# Design review: a nanobody against a nucleotidyl transferase domain

The binder covers a surface made mostly of loops, where acidic side chains on neighbouring strands lie alongside a hydrophobic loop segment. The target is a polymerase nucleotidyl transferase domain-containing protein from the Terrabacteria group. All structures and binding outcomes here are computed, and none is measured.

Target sequence: MLAVAEIADGVKEVAADYPVERIELFGSYAQNRATDNSDVDLLVEFTSLAVSLLTLSSLRRNLENRLGVSVDLVHLPLPEGSFLDVGETVMLYER

Starting nanobody (VHH): QVQLQESGGGLVQAGGSLRLSCAASGRTSSIKIMGWFRQAPGKEREFVAAITWDRGKTKYVDSVKGRFTISRDNSKNTVYLEMNSLKPEDTAVYYCGAILSYSYTDPYDTDGWYWGQGTQVTVSS

This is the structural model for those sequences.
């Protein structure tokens, strides 16, 4: 199980190679309820509204490799009607 | 991956009640959303209700609002559907579903859901 500071460090290192505006943590890690099996849940906003699926997939994989845990990466803005319940977030990276 | 087992279906008179259960096993720590869909003979599978695993936010199809209640017990990896004021048009096979990734957060999009085998609910008039 990672500390939030460890997640932030890894996110900052990886995000530097991508056109990322900001990354926020949500879910169990942001709510201090994570366990050893919890995914790291991240919201990402890119500097452009148009970003390729290859870029998104690459970012997720590199975050997983750097953090050593499964990452669930959600691209902002959310679609209309999204059922996603984000709750409280923690800003991890901002340009 | 995740395996889902429904129970609690059966035959009930119109106006009656049933409680469905769905127990999850396998990669349960990754569950983000669980829910219920149903399929009547000759129709497509339709969304009934969903609940977010973390915060318990619920969503229902309009035709069941006020009659059905979805709930979960995270310690048992189980989701429930309390069905009240049942009508003959509620007759269907009810499928439990689970999403393990927020990429598949639209409850109306069946891609990305893991499914149980279904349990029959029959409401007689």
């Amino acid at each position: 199980m990672l500390a939030v500071a460890e997640i932030a460090d890894g996110v900052k290192e990886v995000a530097a190679d991508y056109p990322v505006e900001r990354i926020e943590l949500f879910g169990s890690y942001a709510q201090n309820r994570a366990t050893d099996n919890s995914d790291v849940d991240l919201l990402v906003e890119f500097t452009s509204l148009a970003v390729s699926l290859l870029t998104l997939s690459s970012l997720r994989r590199n975050l997983e490799n750097r953090l050593g845990v499964s990452v669930d990466l959600v691209h902002l803005p959310l679609p209309e009607g999204s059922f996603l319940d984000v709750g409280e977030t923690v800003m991890l990276y901002e340009r | 991956q995740v395996q889902l087992q429904e129970s609690g279906g059966g035959l009930v008179q119109a106006g009656g009640s049933l409680r469905l259960s769905c127990a999850a096993s396998g990669r349960t720590s990754s569950i983000k959303i669980m829910g219920w869909f149903r399929q009547a003979p000759g129709k497509e599978r339709e969304f009934v209700a969903a609940i977010t695993w973390d915060r318990g936010k619920t969503k229902y199809v309009d035709s069941v609002k006020g009659r059905f209640t979805i709930s979960r017990d995270n310690s048992k990896n189980t989701v429930y559907l309390e069905m009240n004021s049942l009508k003959p048009e509620d007759t269907a096979v009810y499928y439990c579903g689970a999403i393990l990734s927020y990429s598949y957060t639209d409850p109306y999009d069946t891609d990305g859901w893991y499914w149980g085998q279904g349990t029959q609910v029959t409401v007689s008039s």

Numbering is sequential along each chain and follows no antibody scheme. At the start, binder Ile33, Ala50, Thr52, Lys57, Lys59 and Pro107 gather around target Phe83. Binder Lys32 forms salt bridges with target Asp39 and Asp41, while binder Ser101 and Tyr102 hydrogen-bond to target Asp72. Every edit is made to the working design, the best binder so far.

## Design 1

Arginine 55 to tryptophan with aspartate 106 to asparagine, versus the starting design: the predicted advantage goes to the start. Binder Arg55, in CDR2, forms a salt bridge with target Asp85, while binder Asp106, in CDR3, has no steady partner. The variant cannot be placed reliably, so its contacts are unknown.

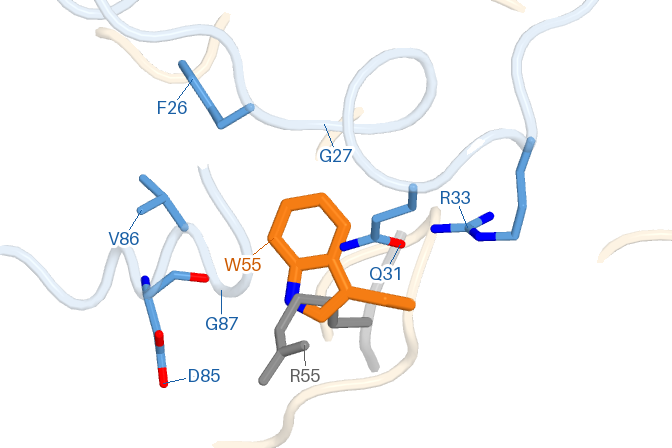
Arginine 55 to tryptophan near target Gln31 and Asp85, with the old side chain gray, the new one orange and target residues blue. Dashes in these pictures mark polar contacts in a single prediction; only those that persist from model to model count as bonds in the text.

## Design 2

The variant with alanine 50 to isoleucine, aspartate 54 to leucine and threonine 105 to serine is predicted to bind far better. In CDR2, Ile50 keeps alanine's contact with target Phe83 and offers more hydrophobic surface. Binder Leu54 trades a salt bridge with target Arg33 for a backbone hydrogen bond to it, and lies against target Gly27, Ser28 and Arg33. In CDR3, position 105 shifts from target Leu84 to Phe83, bonding backbone to backbone. A closer fit may explain the gain, though no edit is isolated. All three enter the working design.

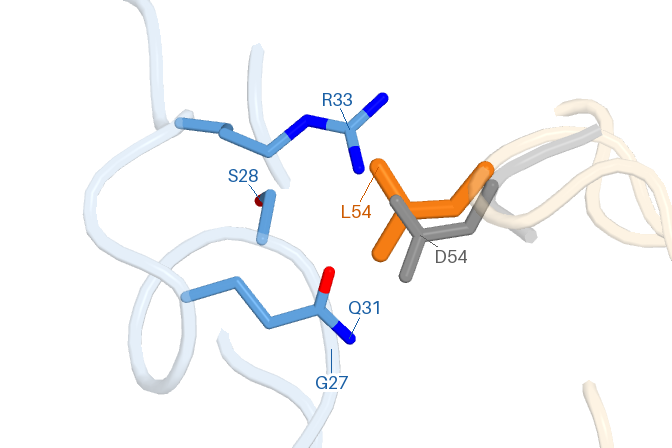
Aspartate 54 to leucine, with target Gly27, Ser28 and Arg33.

## Design 3

For isoleucine 33 to phenylalanine with arginine 55 to tryptophan, the predicted effect on binding is unfavorable. Position 33, in CDR1, meets target Phe83 either way. Binder Trp55 rests on target Gly27, giving up arginine's contacts with Gln31, Asp85 and Gly87. Target Asp85 gains a salt bridge from binder Lys57 but loses its hydrogen bond with binder Thr52.

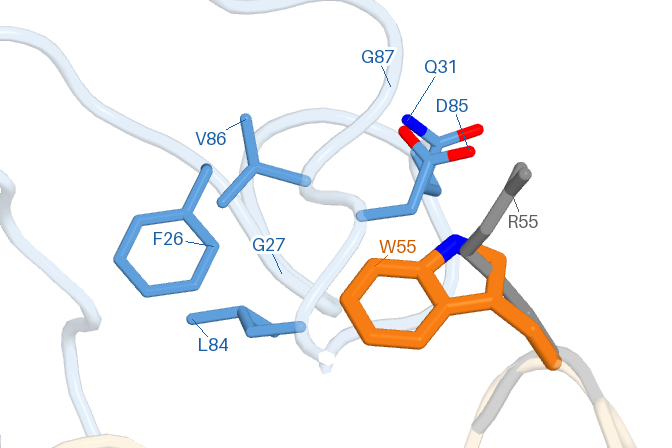
Arginine 55 to tryptophan, with target Gly27, Gln31 and Asp85.

## Design 4

With leucine 54 to tyrosine, serine 101 to leucine and tyrosine 102 to tryptophan, the modelled grip is far looser. In the working design, binder Ser101 hydrogen-bonds to target Asp72, and binder Tyr102 sits against target Phe26 and Leu84. Leucine lacks serine's hydroxyl and every edit adds bulk, so crowding is plausible, though no dependable structure emerges to show it.

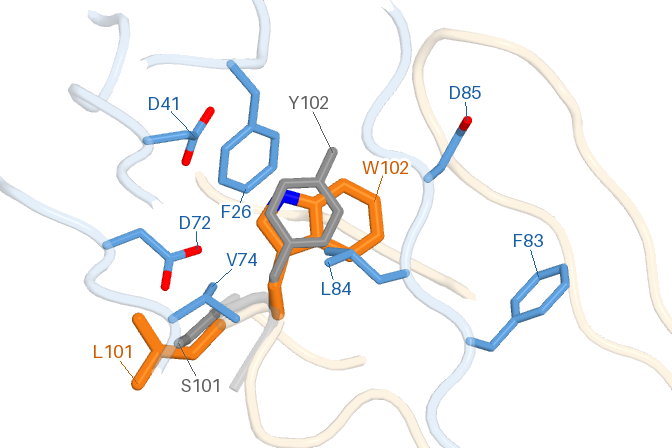
Tyrosine 102 to tryptophan and serine 101 to leucine, with target Phe26, Asp72 and Leu84.

## Design 5

Isoleucine 33 to phenylalanine, arginine 55 to tryptophan and aspartate 106 to asparagine, versus the working design: the working design has the predicted advantage. Binder Phe33 stays on target Phe83, but binder Trp55 only grazes the target where arginine makes a salt bridge. Binder position 106 leaves target Pro79 and merely brushes Glu80, Gly81 and Phe83. Firm contacts seem to give way to marginal ones.

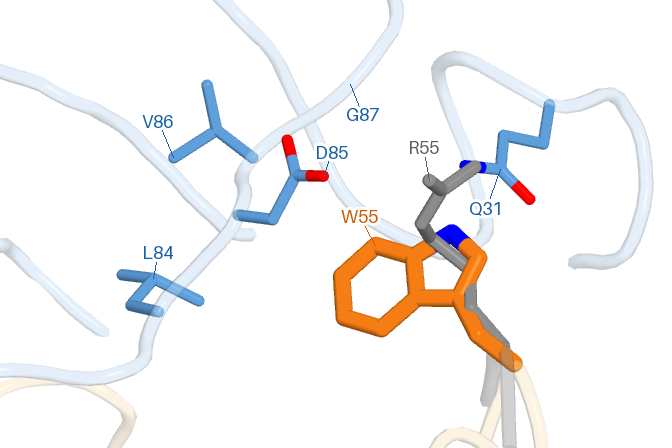
Arginine 55 to tryptophan, with target Gln31, Leu84 and Asp85.

## Design 6

The variant with isoleucine 50 to alanine, arginine 55 to glycine and serine 105 to threonine is expected to bind far worse. It undoes two earlier edits beside target Phe83 and removes the side chain that pairs with target Asp85. Its placement is uncertain, and these losses cannot be separated.

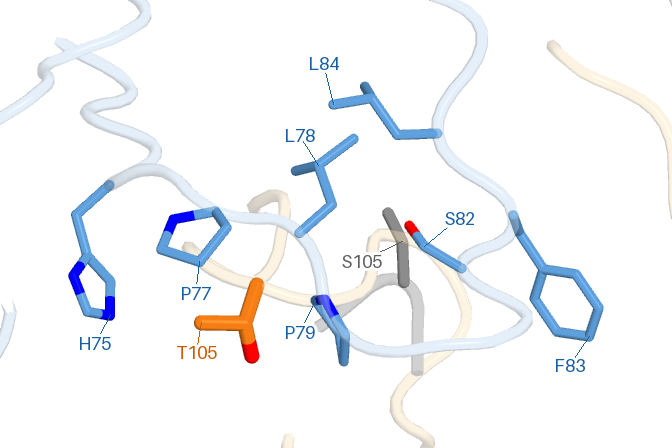
Serine 105 to threonine, laid onto the earlier design's pose, with target Ser82, Phe83 and Leu84.

## Design 7

For leucine 54 to isoleucine with proline 107 to glycine, the computed verdict on binding is strongly unfavorable. Isoleucine branches nearer the backbone and may fit less well against target Gly27, Ser28 and Arg33. Glycine removes a ring that rests on target Gly81 and Phe83, and may also loosen CDR3. No reliable complex is available to check either idea.

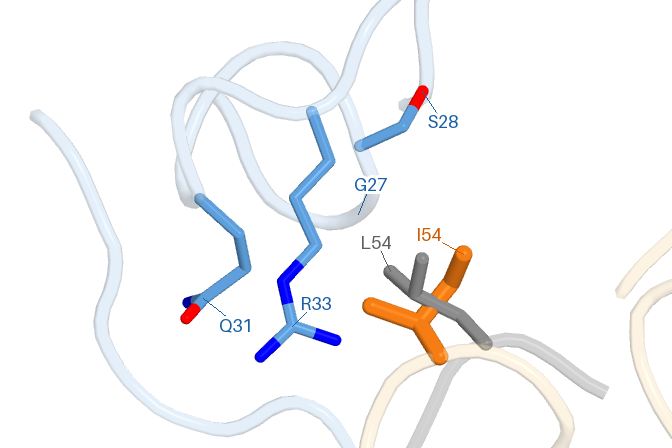
Leucine 54 to isoleucine, with target Gly27, Ser28 and Arg33.

## Design 8

With arginine 55 to tyrosine and serine 103 to tryptophan, the predicted hold is much weaker. Tyrosine cannot keep the salt bridge to target Asp85, and a bulky ring replaces the small CDR3 serine that hydrogen-bonds to the backbone of target Leu73. The variant finds no clear binding position.

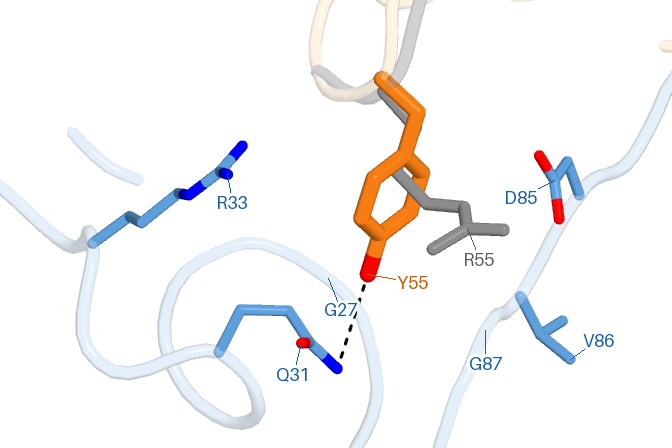
Arginine 55 to tyrosine, with target Gln31, Asp85 and Gly87.

## Design 9

Isoleucine 33 to methionine, leucine 54 to glycine and serine 105 to threonine, versus the working design: predicted binding heavily favors the working design. Binder positions 33 and 105 both border target Phe83, and glycine strips away the leucine lying on target Gly27, Ser28 and Arg33. Lost packing is a likely cause, but the new contacts are unresolved.

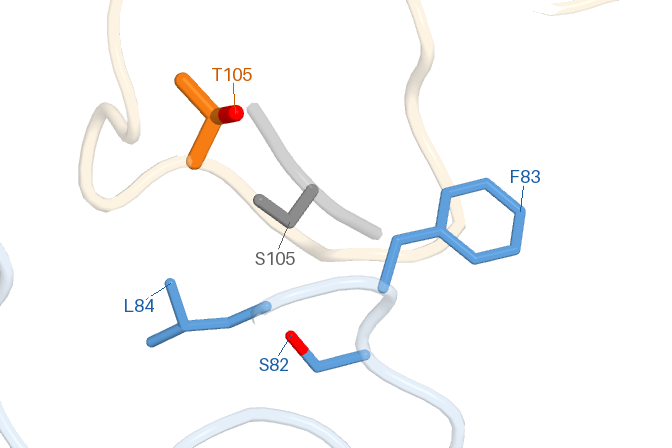
Serine 105 to threonine, laid onto the earlier design's pose, beside target Phe83 and Leu84.

## Design 10

The variant with serine 29 to glycine, isoleucine 50 to serine and leucine 54 to glycine is predicted to bind far worse. Binder Ser29, in CDR1, only skims target Asn37, so the hydrophobic side chains removed beside target Phe83 and Arg33 are the likelier losses. The modelled complex is too uncertain to confirm this.

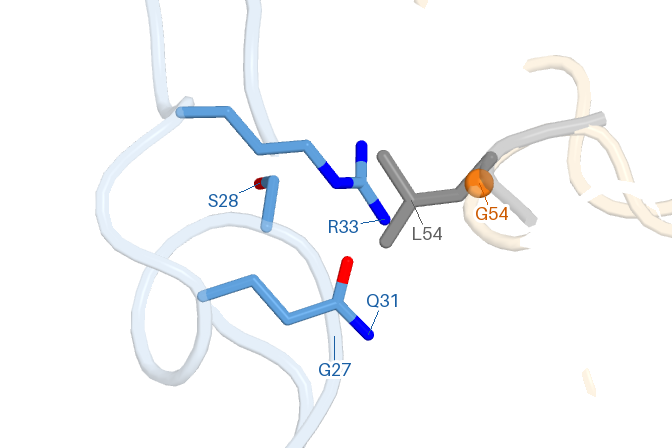
Leucine 54 to glycine, with target Gly27, Ser28 and Arg33.

## Design 11

For threonine 58 to aspartate with isoleucine 99 to alanine, the predicted effect on binding is favorable. Neither original residue has a steady target contact. Afterwards Asp58, in CDR2, just reaches target Phe83, while Ala99, in CDR3, still has no partner. Binder Ser103 even loses its hydrogen bond to target Leu73. The contacts do not explain the gain, and both edits are carried forward.

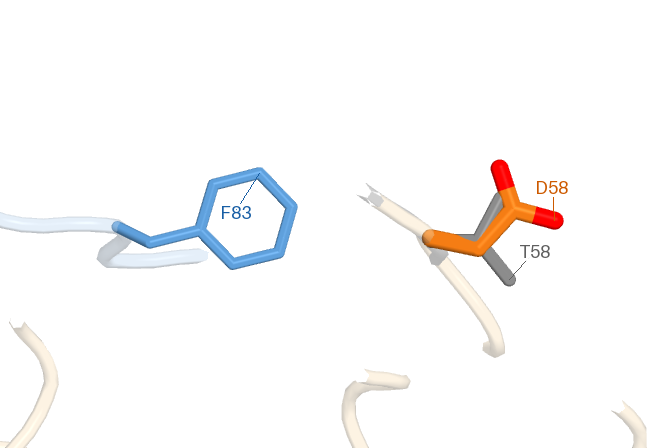
Threonine 58 to aspartate, with target Phe83.

## Design 12

With arginine 55 to tryptophan and aspartate 106 to asparagine, the modelled grip is looser than the updated working design's. Binder Trp55 lies against target Gln31, Leu84 and Val86, and binder position 106 stays on target Gly81. Target Asp85 loses both the arginine salt bridge and its hydrogen bond with binder Thr52. A new bond from binder Ser105 to target Ser82 apparently does not compensate here.

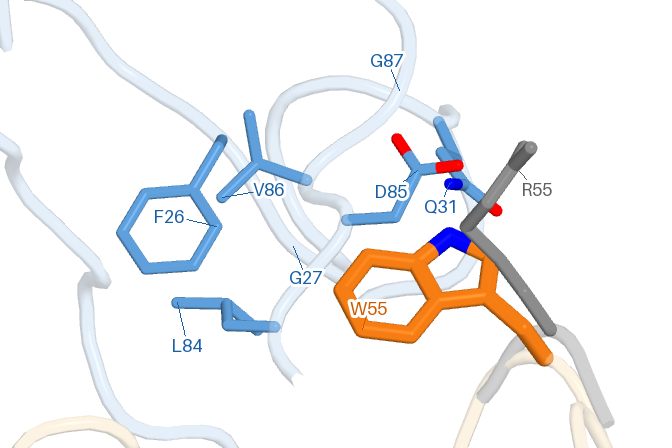
Arginine 55 to tryptophan, with target Gln31, Leu84 and Val86.

## Design 13

Lysine 59 to arginine with serine 105 to aspartate, versus the working design: the predicted advantage stays with the working design. Position 59, in CDR2, touches target Phe83 either way. Binder Asp105 hydrogen-bonds to target Ser82 and the backbone of Phe83 and Leu84, but loses serine's packing and backbone-to-backbone bond with Phe83. The new bonds may not repay the cost of drawing a charge out of water.

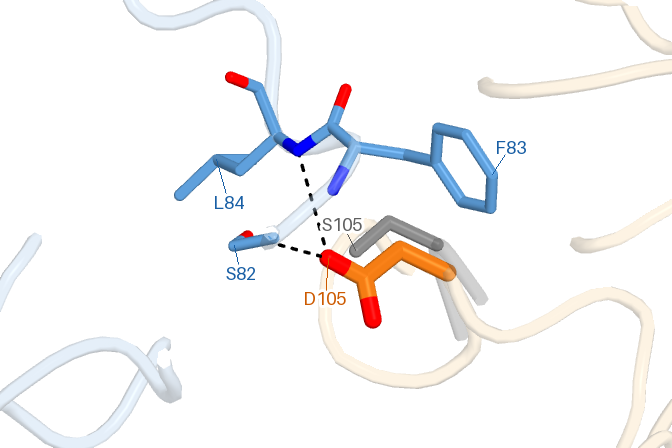
Serine 105 to aspartate, with target Ser82, Phe83 and Leu84.

## Design 14

The variant with lysine 32 to arginine, arginine 55 to glycine and serine 105 to proline is expected to bind far worse. Arginine keeps the charge facing target Asp39 and Asp41 but changes its shape. Glycine cannot bridge to target Asp85, and proline lacks the amide hydrogen and hydroxyl that serine offers target Phe83. With no trustworthy structure, any of these could be responsible.

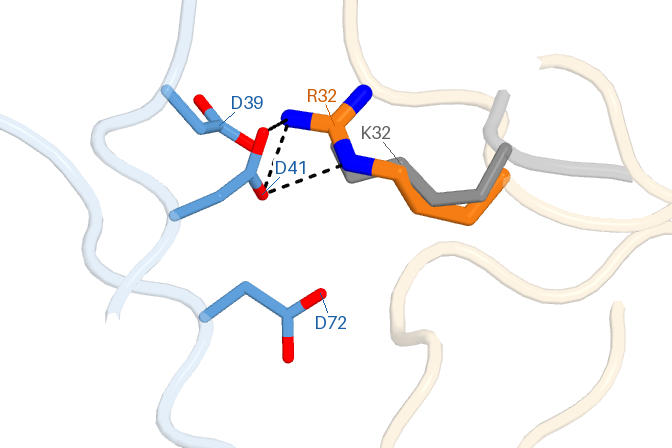
Lysine 32 to arginine, with target Asp39, Asp41 and Asp72.

## Design 15

For arginine 55 to tyrosine, aspartate 58 to threonine and serine 105 to isoleucine, the computed verdict on binding is unfavorable. Binder Tyr55 keeps arginine's neighbours and hydrogen-bonds to target Gln31, without the salt bridge. Binder Thr58 loses a faint contact with target Phe83. Binder Ile105 leans on target Phe83 and Leu84 but lacks serine's hydrogen bonds, suggesting that packing alone is a poor substitute there.

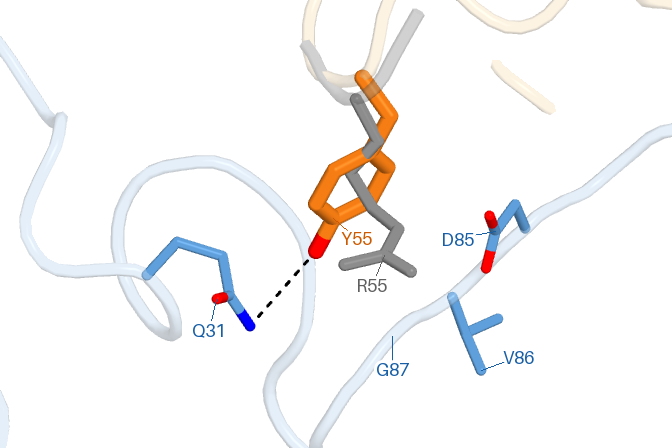
Arginine 55 to tyrosine, beside target Gln31, Asp85 and Gly87.

## Design 16

With isoleucine 33 to phenylalanine, arginine 55 to tryptophan and aspartate 106 to asparagine, the predicted grip is tighter. Binder Ile33 by now hardly reaches target Phe83, whereas the phenylalanine ring meets both Phe83 and Leu84. Binder Trp55 gives up the salt bridge, hydrogen-bonds to target Gln31 and rests on target Leu84. Binder Asn106 stays on target Gly81 and adds a hydrogen bond to the Glu80 backbone. All three edits join the working design.

Design 12 lacks only binder Phe33, so that residue tips the balance in this setting. Yet the same three edits lose in design 5, so their benefit appears to depend on binder Asp58, Ala99 or both.

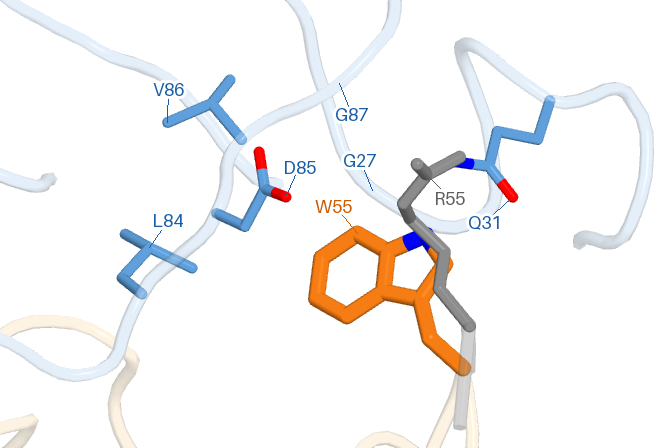
Arginine 55 to tryptophan, beside target Gln31, Leu84 and Asp85.

## Design 17

Serine 30 to glutamate with serine 103 to lysine, versus the working design: the working design has a large predicted advantage. Binder Ser30, in CDR1, hydrogen-bonds to target Asp39, while glutamate scarcely meets it, plausibly because like charges repel. Binder Ser29 also loses its packing against target Asn37. Binder position 103 has only glancing contact around target Val74 either way.

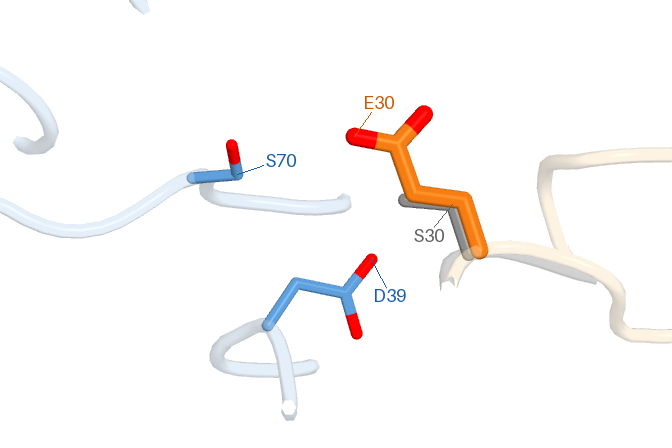
Serine 30 to glutamate, with target Asp39 and Ser70.

## Design 18

The variant with phenylalanine 33 to threonine, tyrosine 102 to leucine and serine 103 to glutamate is predicted to bind far worse. It removes the rings that cover target Phe26, Phe83 and Leu84, and adds negative charge by the strand bearing target Asp72. Both changes may hurt, though no convincing complex emerges.

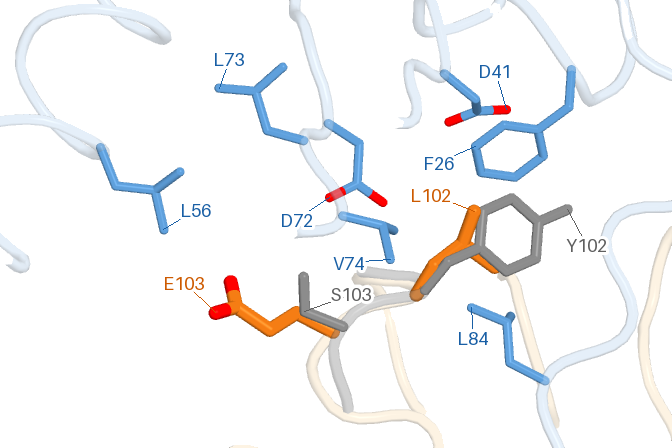
Tyrosine 102 to leucine and serine 103 to glutamate, with target Phe26, Asp72 and Val74.

## The final design

Design 16 is the best overall, combining its own edits with those of designs 2 and 11. It is predicted to bind far better than the start, and its interface is modelled with confidence.

Final sequence: QVQLQESGGGLVQAGGSLRLSCAASGRTSSIKFMGWFRQAPGKEREFVAIITWLWGKDKYVDSVKGRFTISRDNSKNTVYLEMNSLKPEDTAVYYCGAALSYSYSNPYDTDGWYWGQGTQVTVSS

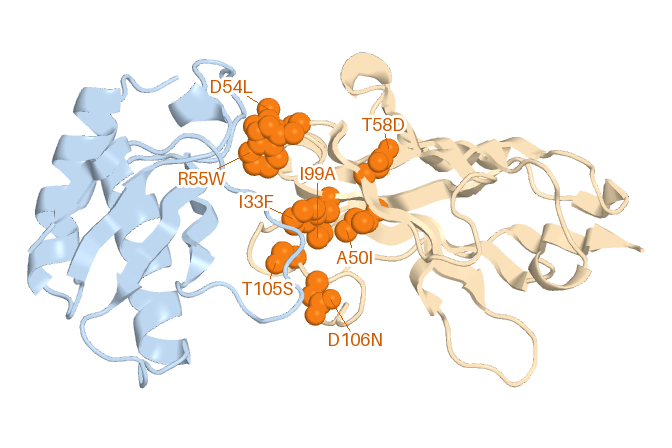
The whole final complex, with the target pale blue, the binder pale orange and side chains that differ from the start as orange spheres.

## What this target wants

The predictions favor hydrophobic cover for target Phe83 and Leu84. Binder Phe33 meets both, binder Ile50, Thr52, Lys57 and Lys59 surround the former, and binder Trp55 and Tyr102 lie on the latter. They also favor leucine at binder position 54 against target Gly27, Ser28 and Arg33, and a small serine at binder position 105 that pairs with the target backbone.

The acidic patch of target Asp39, Asp41 and Asp72 suits positive charge and hydrogen-bond donors, supplied by binder Lys32, Ser30 and Ser101. Target Asp85 retains a positive partner in binder Lys57. Binder Trp55 is favored over arginine only in the design that also has Phe33, Asn106, Asp58 and Ala99.

The predictions discourage an acid at binder position 30, glycine at 54, 55 or 107, added bulk at 101 to 103, and replacing serine at 105. Each of these cautions rests on edits made in combination.